Changing a minibinder against a molybdenum cofactor carrier protein

The target is the molybdenum cofactor carrier protein from Verrucomicrobiales.

Target sequence: MKRLKVVGVMGCGHQGHEEFSLPLGRMLARLEVHLLTGGGSGVMQSVSEGFHSVAERPGLVLGILPGSHGNGSPVPPEGYPNKYVELVIRTHLPDRGEDGVSILSRNAINITTSDAVIILPGGSGTASEAKLAREFDKPVIGFGGGGSLLNINQAESLAEVEQFLRAAL

Starting binder sequence: SLSEEELANAPLTEESFREFLKIIPEIIKDFLDLRAKRKKKFGPNAPPLVVDIVGGKFKMKVIPN

Predicted complex (target, then binder):
């Protein structure tokens, strides 16, 4: 069986930005791709909801979760996984490490697992993921203004996101 | 390359991290291969499949629902 490509979607953990995330999730679900998020709330949940809502989708909703801070336990923080994640990969790792860019972090795993990365609006955690995508030479694009302060190329429509994915994947 | 047991017990280094990342695509493929069987057994909204990848020892564990 052919390996499907993995599209990572990053964004705010507290707000869903559903104007962008729901239609993005639905569009991705029609492609031969898996959706990967950090498995939490906010954008991670709403893009997963959009993806999950499409019947007969080729790919899966994936989540690679951080552990609770501490002694190497893979028990996830409150709010993880959201209810739309189909394959839950629990790690013991912090979400971003000491400087937010540690290669020994859950975010580094999400980025390295992704074949392309889409950045939705978010805060410092999302900025860290965008920086990691650049460091690992992953194709990366912003949508809904995500990553614009980091000079990441911006898609102005879902059609432009899909065009980016066709070139990148 | 390291065996599964050796990966489960390996210290967390950049080298062991890269070996760990080789496992993730295999987990995803294995679950995709199981999706039709799980949908038949559990219905269209089968419970999630949970996999632990634990600590500075690359221990892979499947936790049934």
């Amino acid at each position: 069986m052919k390996r499907l490509k993995v599209v990572g979607v990053m964004g705010c953990g507290h707000q869903g930005h559903e104007e962008f995330s729901l239609p993005l999730g639905r569009m991705l679900a029609r492609l031969e791709v898996h959706l990967l998020t950090g498995g939490g709330s906010g954008v991670m949940q709403s893009v997963s909801e959009g993806f999950h809502s499409v019947a007969e989708r080729p790919g899966l909703v994936l989540g690679i979760l951080p552990g609770s801070h501490g002694n190497g336990s893979p028990v996830p923080p409150e709010g993880y996984p959201n209810k739309y994640v189909e394959l839950v990969i629990r790690t013991h790792l912090p979400d971003r490490g000491e400087d937010g860019v540690s290669i020994l972090s859950r975010n580094a795993i999400n980025i390295t697992t992704s074949d392309a990365v889409i950045i939705l609006p978010g805060g410092s955690g999302t900025a860290s993921e965008a920086k990691l995508a650049r460091e690992f030479d992953k194709p990366v694009i912003g949508f809904g203004g995500g990553g614009s302060l980091l000079n990441i190329n911006q898609a102005e429509s879902l059609a432009e996101v899909e065009q980016f994915l066709r070139a990148a994947l | 390359s390291l065996s599964e047991e050796e990966l489960a017990n390996a210290p967390l280094t950049e080298e062991s991290f890269r070996e760990f990342l080789k496992i993730i695509p295999e987990i995803i493929k294995d679950f995709l291969d199981l999706r039709a069987k799980r949908k038949k057994k559990f219905g269209p909204n089968a419970p999630p499949l949970v996999v632990d990848i634990v600590g500075g020892k690359f221990k892979m564990k499947v936790i049934p629902n």

Every structure here, and every verdict on whether a change helps, harms or preserves binding, comes from computation rather than measurement.

1. Rank L49→A + V51→F against the starting binder: which binds more strongly? Neither; they are predicted to be about equivalent. Both strand positions keep their backbone hydrogen bonds to the target. A49 gives up contact with the target's L87 while F51 picks it up, so one change may offset the other. The starting binder is kept.

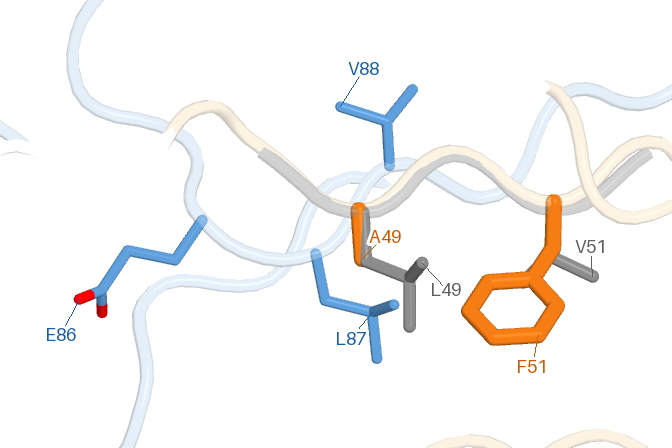
L49→A + V51→F beside the target's E86, L87 and V88, with old side chains gray, new ones orange and target residues blue. In every panel, a dashed line is a polar contact in that particular model; a bond that most other predictions lack is treated as absent in the text.

2. Does P47→K + V50→I sacrifice binding strength? No, predicted strength improves. Position 47 has no lasting target contact either way, and I50 lies against the target's V88 and R90 as valine did. The binder shifts, however, and its R18 gains a salt bridge to the target's E135 and contact with I103, while some helix contacts are lost. The shift may explain the gain, but neither change can be credited alone. Both are carried forward.

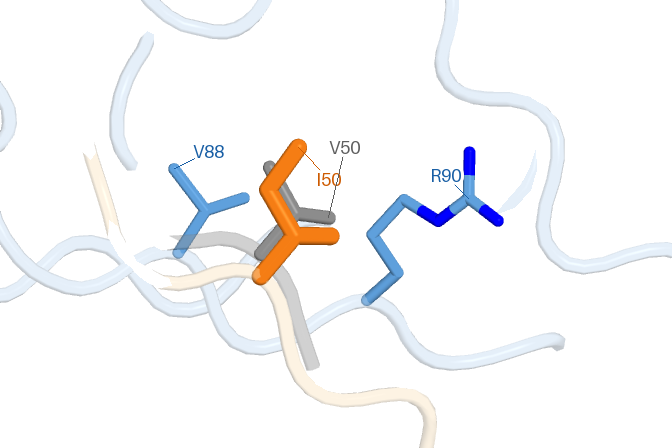
V50→I beside the target's V88 and R90.

3. Does L21→M + K39→E reduce affinity for the target? Yes, predicted affinity decreases. M21 still meets the target's A108, I109 and T112 but loses F136. K39 formed a salt bridge with the target's E86, whereas E39 sets a like charge beside it. Poorer packing, repulsion or both could be responsible, and the pair is dropped.

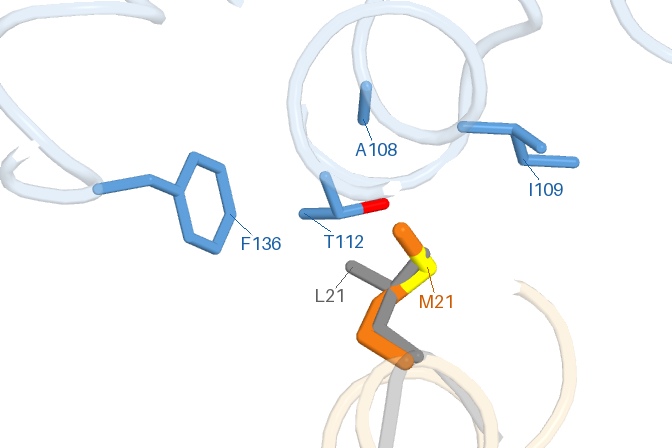
L21→M among the target's A108, I109, T112 and F136.

4. Would you expect R18→G to loosen the binder's hold? Yes, the modelled hold loosens greatly. Glycine has no side chain to lie against the target's I103 or pair with E135. The binder shifts, and its L21 loses the target's A108 and F136. Arginine probably anchors this part of the helix, and glycine may also destabilize the helix itself. R18 stays.

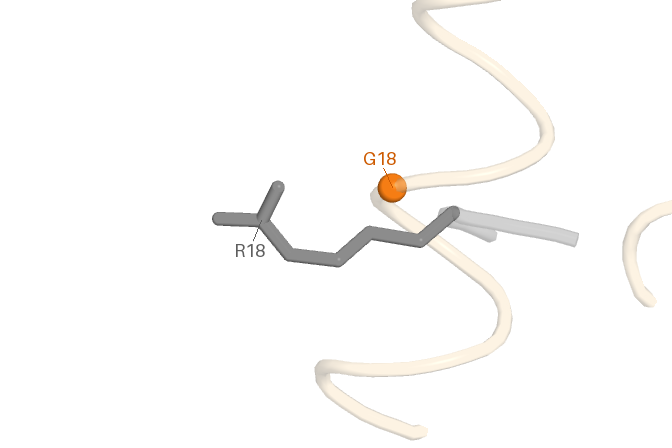
R18→G, with the old binder laid onto the new pose and no target residue close enough to draw.

5. Rank F31→L against the best design so far: which binds more strongly? The variant is predicted to be stronger. Both side chains rest on the target's L87, so the contacts do not explain the gain, though the smaller leucine may fit more comfortably. L31 is carried forward.

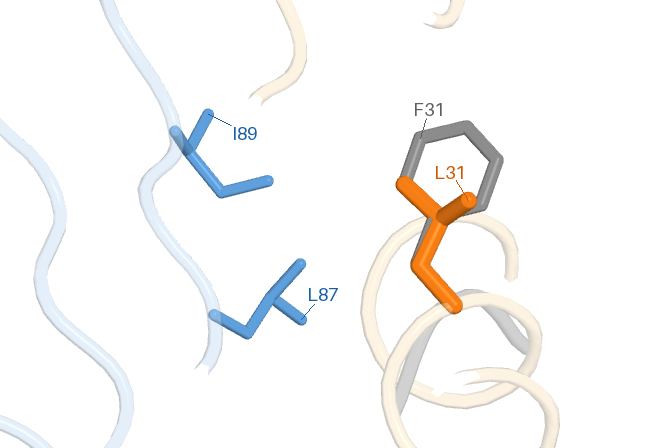
F31→L near the target's L87 and I89.

6. Does R18→L + K29→E sacrifice binding strength? Yes, a great deal of predicted strength is lost. L18 still touches the target's I103 but cannot pair with E135. E29 stays against the target's R3 but loses V6 and the salt bridge to D115, and the binder's E26 no longer pairs with R3. The lost charge pairs are the likely cause, though their shares are unknown. Neither change is kept.

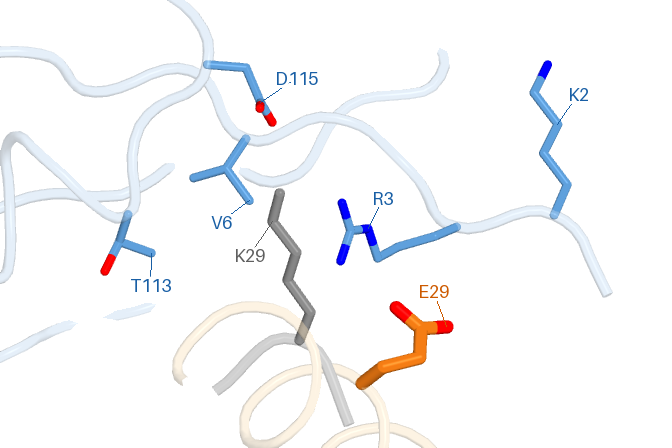
K29→E near the target's R3, V6 and D115.

7. Does P25→H + I53→N reduce affinity? Yes, computed affinity falls sharply. H25 leaves the target's T112 and T113 to hydrogen-bond with R3. N53 keeps its backbone pairing with the target's R90 but trades packing against I89 for a hydrogen bond to H92, and the binder shifts. The new polar contacts apparently cannot replace the lost packing, and the pair is discarded.

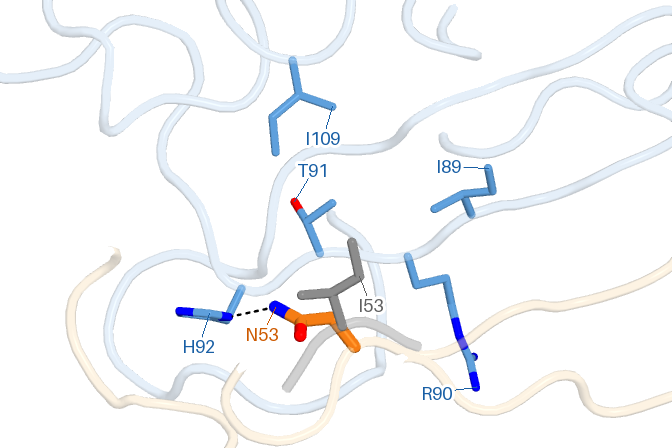
I53→N beside the target's I89, R90 and H92.

8. Would you expect A10→E + S16→Q to loosen the hold? No, the predicted hold is about the same. Neither position engages the target consistently before or after, which probably explains the tolerance, although the binder's L12 slips off the target's L104. The best design so far stands.

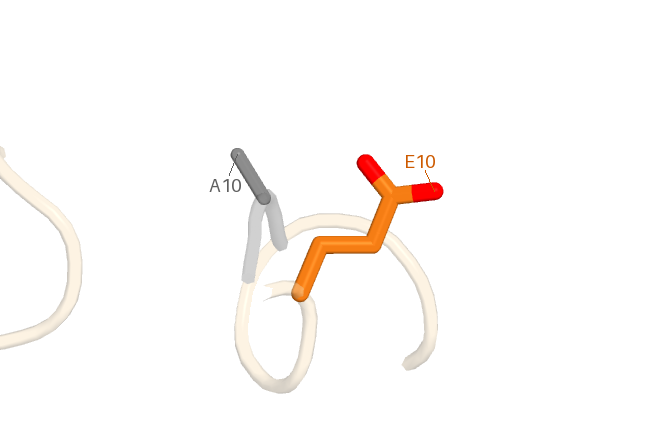
A10→E, with the old binder laid onto the new pose and no target residue within drawing range.

9. Rank F20→Y + G55→M against the best design so far: which binds more strongly? The variant is predicted to be much stronger. G55 only grazed the target's H92, whereas M55 lies against H92 and L93 and forms a backbone hydrogen bond with H92. The binder's F17, L21 and I28 also gain contact with the target's A108, I103 and I64, respectively. Position 20 has no stable contact either way, making methionine the likelier contributor, though this round does not isolate it. Both changes are carried forward.

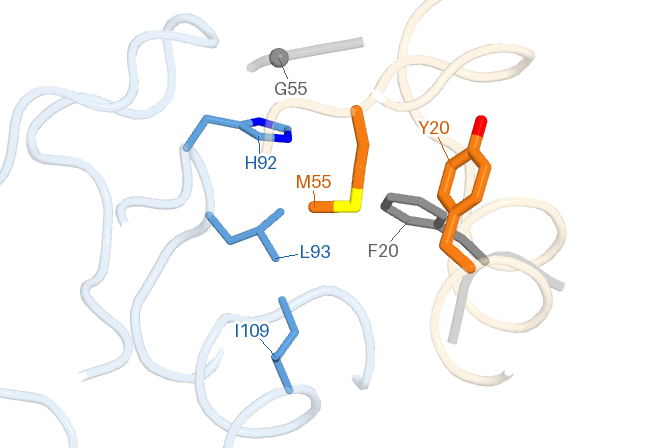
F20→Y + G55→M near the target's H92, L93 and I109, with the old binder laid onto the new pose.

10. Does V51→L sacrifice binding strength? Yes, predicted strength drops. L51 keeps the backbone bonds to the target's V88 and R90 and even reaches I89. Elsewhere, the binder's L31 loses the target's L87, L21 loses I103, and D33 loses its salt bridge to R3. Leucine's shape may unsettle the neighbouring helix, but size alone is a doubtful explanation, since phenylalanine was tolerated alongside L49→A in round 1. V51 stays.

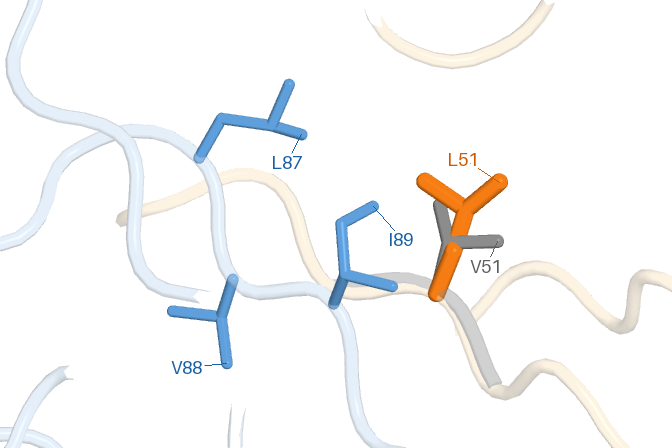
V51→L beside the target's L87, V88 and I89.

11. Does F17→W + D52→L reduce affinity? Yes, predicted affinity decreases steeply. W17 keeps most of phenylalanine's hydrophobic contacts and hydrogen-bonds to the backbone of the target's I103, but loses A108. L52 still lies against the target's P74 and R90 but cannot form aspartate's salt bridge with R90. An oversized ring, the missing charge or both may be to blame. Neither change is kept.

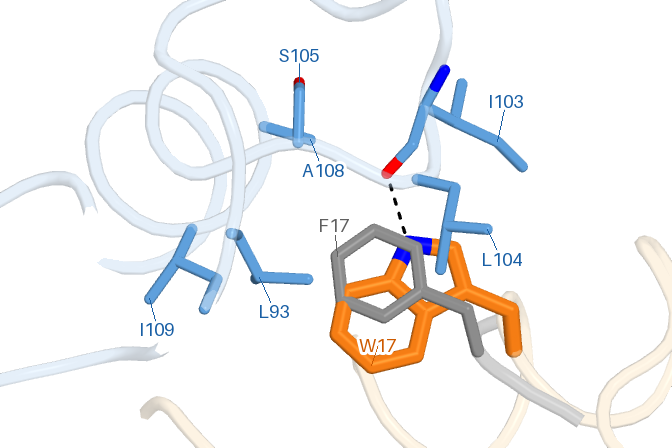
F17→W among the target's L93, I103, L104, A108 and I109.

12. Would you expect L32→Y to loosen the hold? Yes, it is predicted to loosen greatly. Leucine nestles among the target's H34, L60, L62 and L87, while tyrosine retains only H34 and L60. The binder's L21, P25 and I28 lose contacts too, suggesting that the long, polar-tipped ring fits this largely hydrophobic site badly and disturbs the helix's seating. L32 stays.

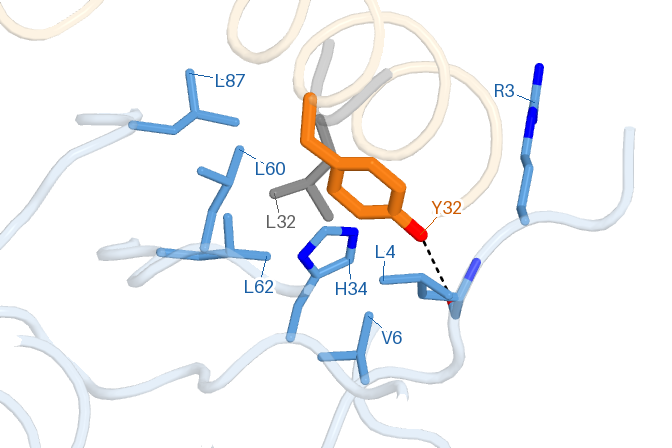
L32→Y among the target's H34, L60, L62 and L87.

13. Rank F17→L + R18→E against the best design so far: which binds more strongly? The existing design does, by a wide predicted margin, and it is retained. L17 keeps the target's I103 and L104 but no longer reaches L93, A108 or I109. E18 still touches the target's I103, but its reversed charge cannot pair with E135. Both losses plausibly contribute.

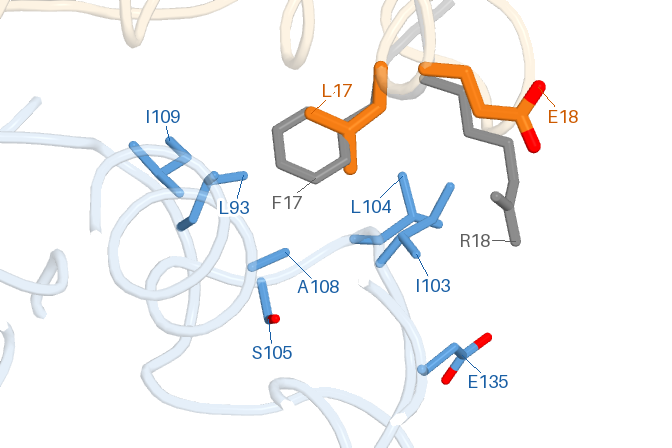
F17→L + R18→E near the target's L93, I103, A108, I109 and E135.

14. Does P64→V sacrifice binding strength? Yes, modelled strength declines. Proline, in the binder's second strand, has no persistent target contact, and valine only brushes the target's L87. Contacts rearrange elsewhere: the binder's F58 gains the target's L93 and I109, while its F17, L21 and I24 lose some packing. The effect may be indirect, as the local contacts do not account for it. P64 stays.

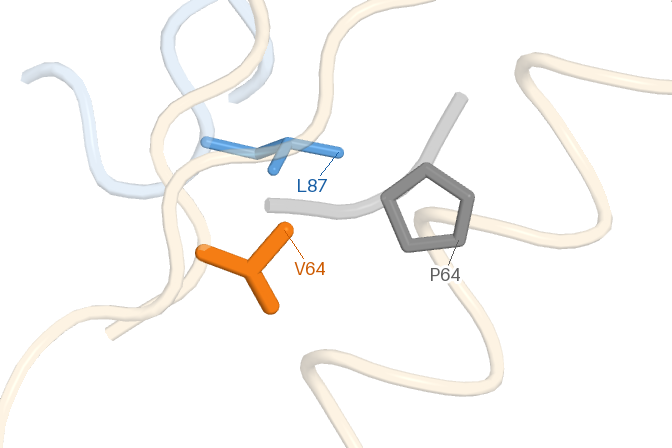
P64→V near the target's L87, with the old binder laid onto the new pose.

15. Does K29→L + M55→S reduce affinity? Yes, a large decrease is predicted. L29 remains against the target's R3 but has no charge to offer D115. S55 only skims the target's H92, losing methionine's packing there and on L93, along with the backbone hydrogen bond. Either loss could matter, and the pair is dropped.

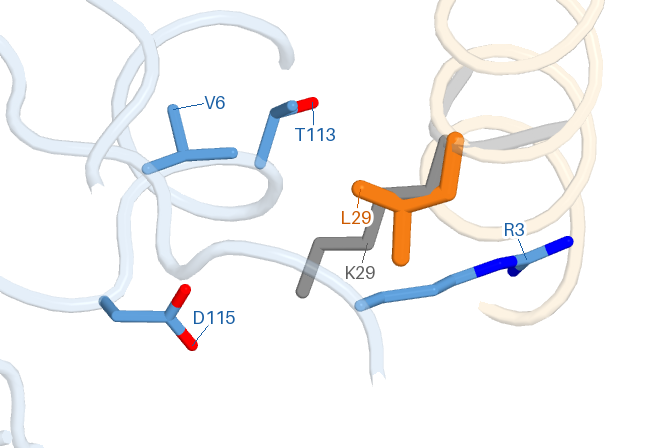
K29→L near the target's R3, V6, T113 and D115.

16. Would you expect I53→Y to loosen the hold? Yes, the computed hold loosens. Tyrosine keeps the backbone pairing with the target's R90 and reaches T91, H92 and I109, but abandons I89, as asparagine did in round 7. The binder's F17, L21 and I28 also lose contacts. A branched hydrophobic side chain against I89 seems worth more than the added reach, and I53 stays.

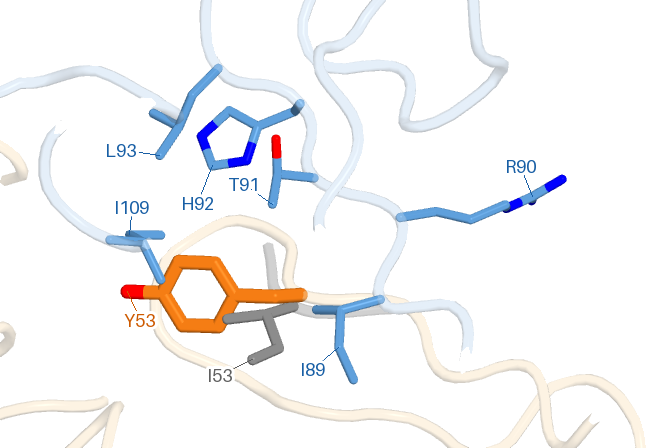
I53→Y among the target's I89, R90, T91, H92 and I109.

17. Rank M55→Y against the best design so far: which binds more strongly? The existing design is predicted to be stronger. Despite its size, tyrosine makes only glancing contact with the target's H92 and loses L93 and the backbone hydrogen bond. Since glycine and serine also missed these contacts, methionine's mix of length and flexibility probably suits the site. M55 stays.

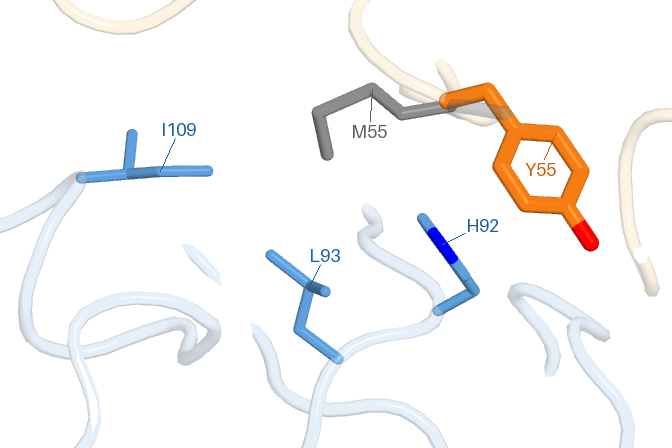
M55→Y near the target's H92, L93 and I109.

The overall best is the round 9 design, which carries F20→Y + F31→L + P47→K + V50→I + G55→M. Its interface is modelled with confidence, and it is predicted to bind far more strongly than the starting binder.

Final binder sequence: SLSEEELANAPLTEESFREYLKIIPEIIKDLLDLRAKRKKKFGPNAKPLIVDIVMGKFKMKVIPN

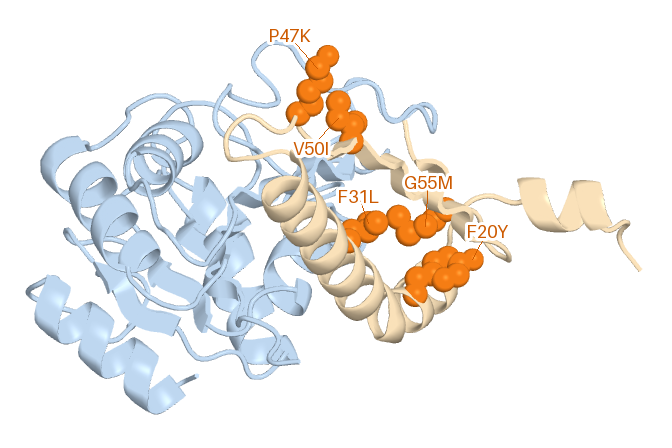
The final complex, with the target pale blue, the binder pale orange and side chains that differ from the start as orange spheres.

The predictions favor a binder that pairs a strand with the target's backbone from E86 to R90 and lays a helix over the hydrophobic surface alongside. On the strand, they favor isoleucine at 53 against the target's I89, valine over leucine at 51, and flexible methionine at 55 against H92 and L93. On the helix, they favor leucine at 31 against the target's L87 and at 32 among H34, L60, L62 and L87. Phenylalanine at 17 and leucine at 21 cover the target's patch around I103, A108 and I109, and proline at 25 meets T112 and T113, though these were changed only in pairs.

The predictions also favor complementary charges, most clearly the binder's R18 opposite the target's E135. The evidence for binder K29 opposite target D115, and binder D52 opposite target R90, rests on paired changes. They argue against removing these charges, putting tyrosine at binder positions 32, 53 or 55, or trading close hydrophobic packing for a new hydrogen bond. Binder positions 10 and 16 appear tolerant, but P64 shows that even a residue without direct contact can be worth keeping.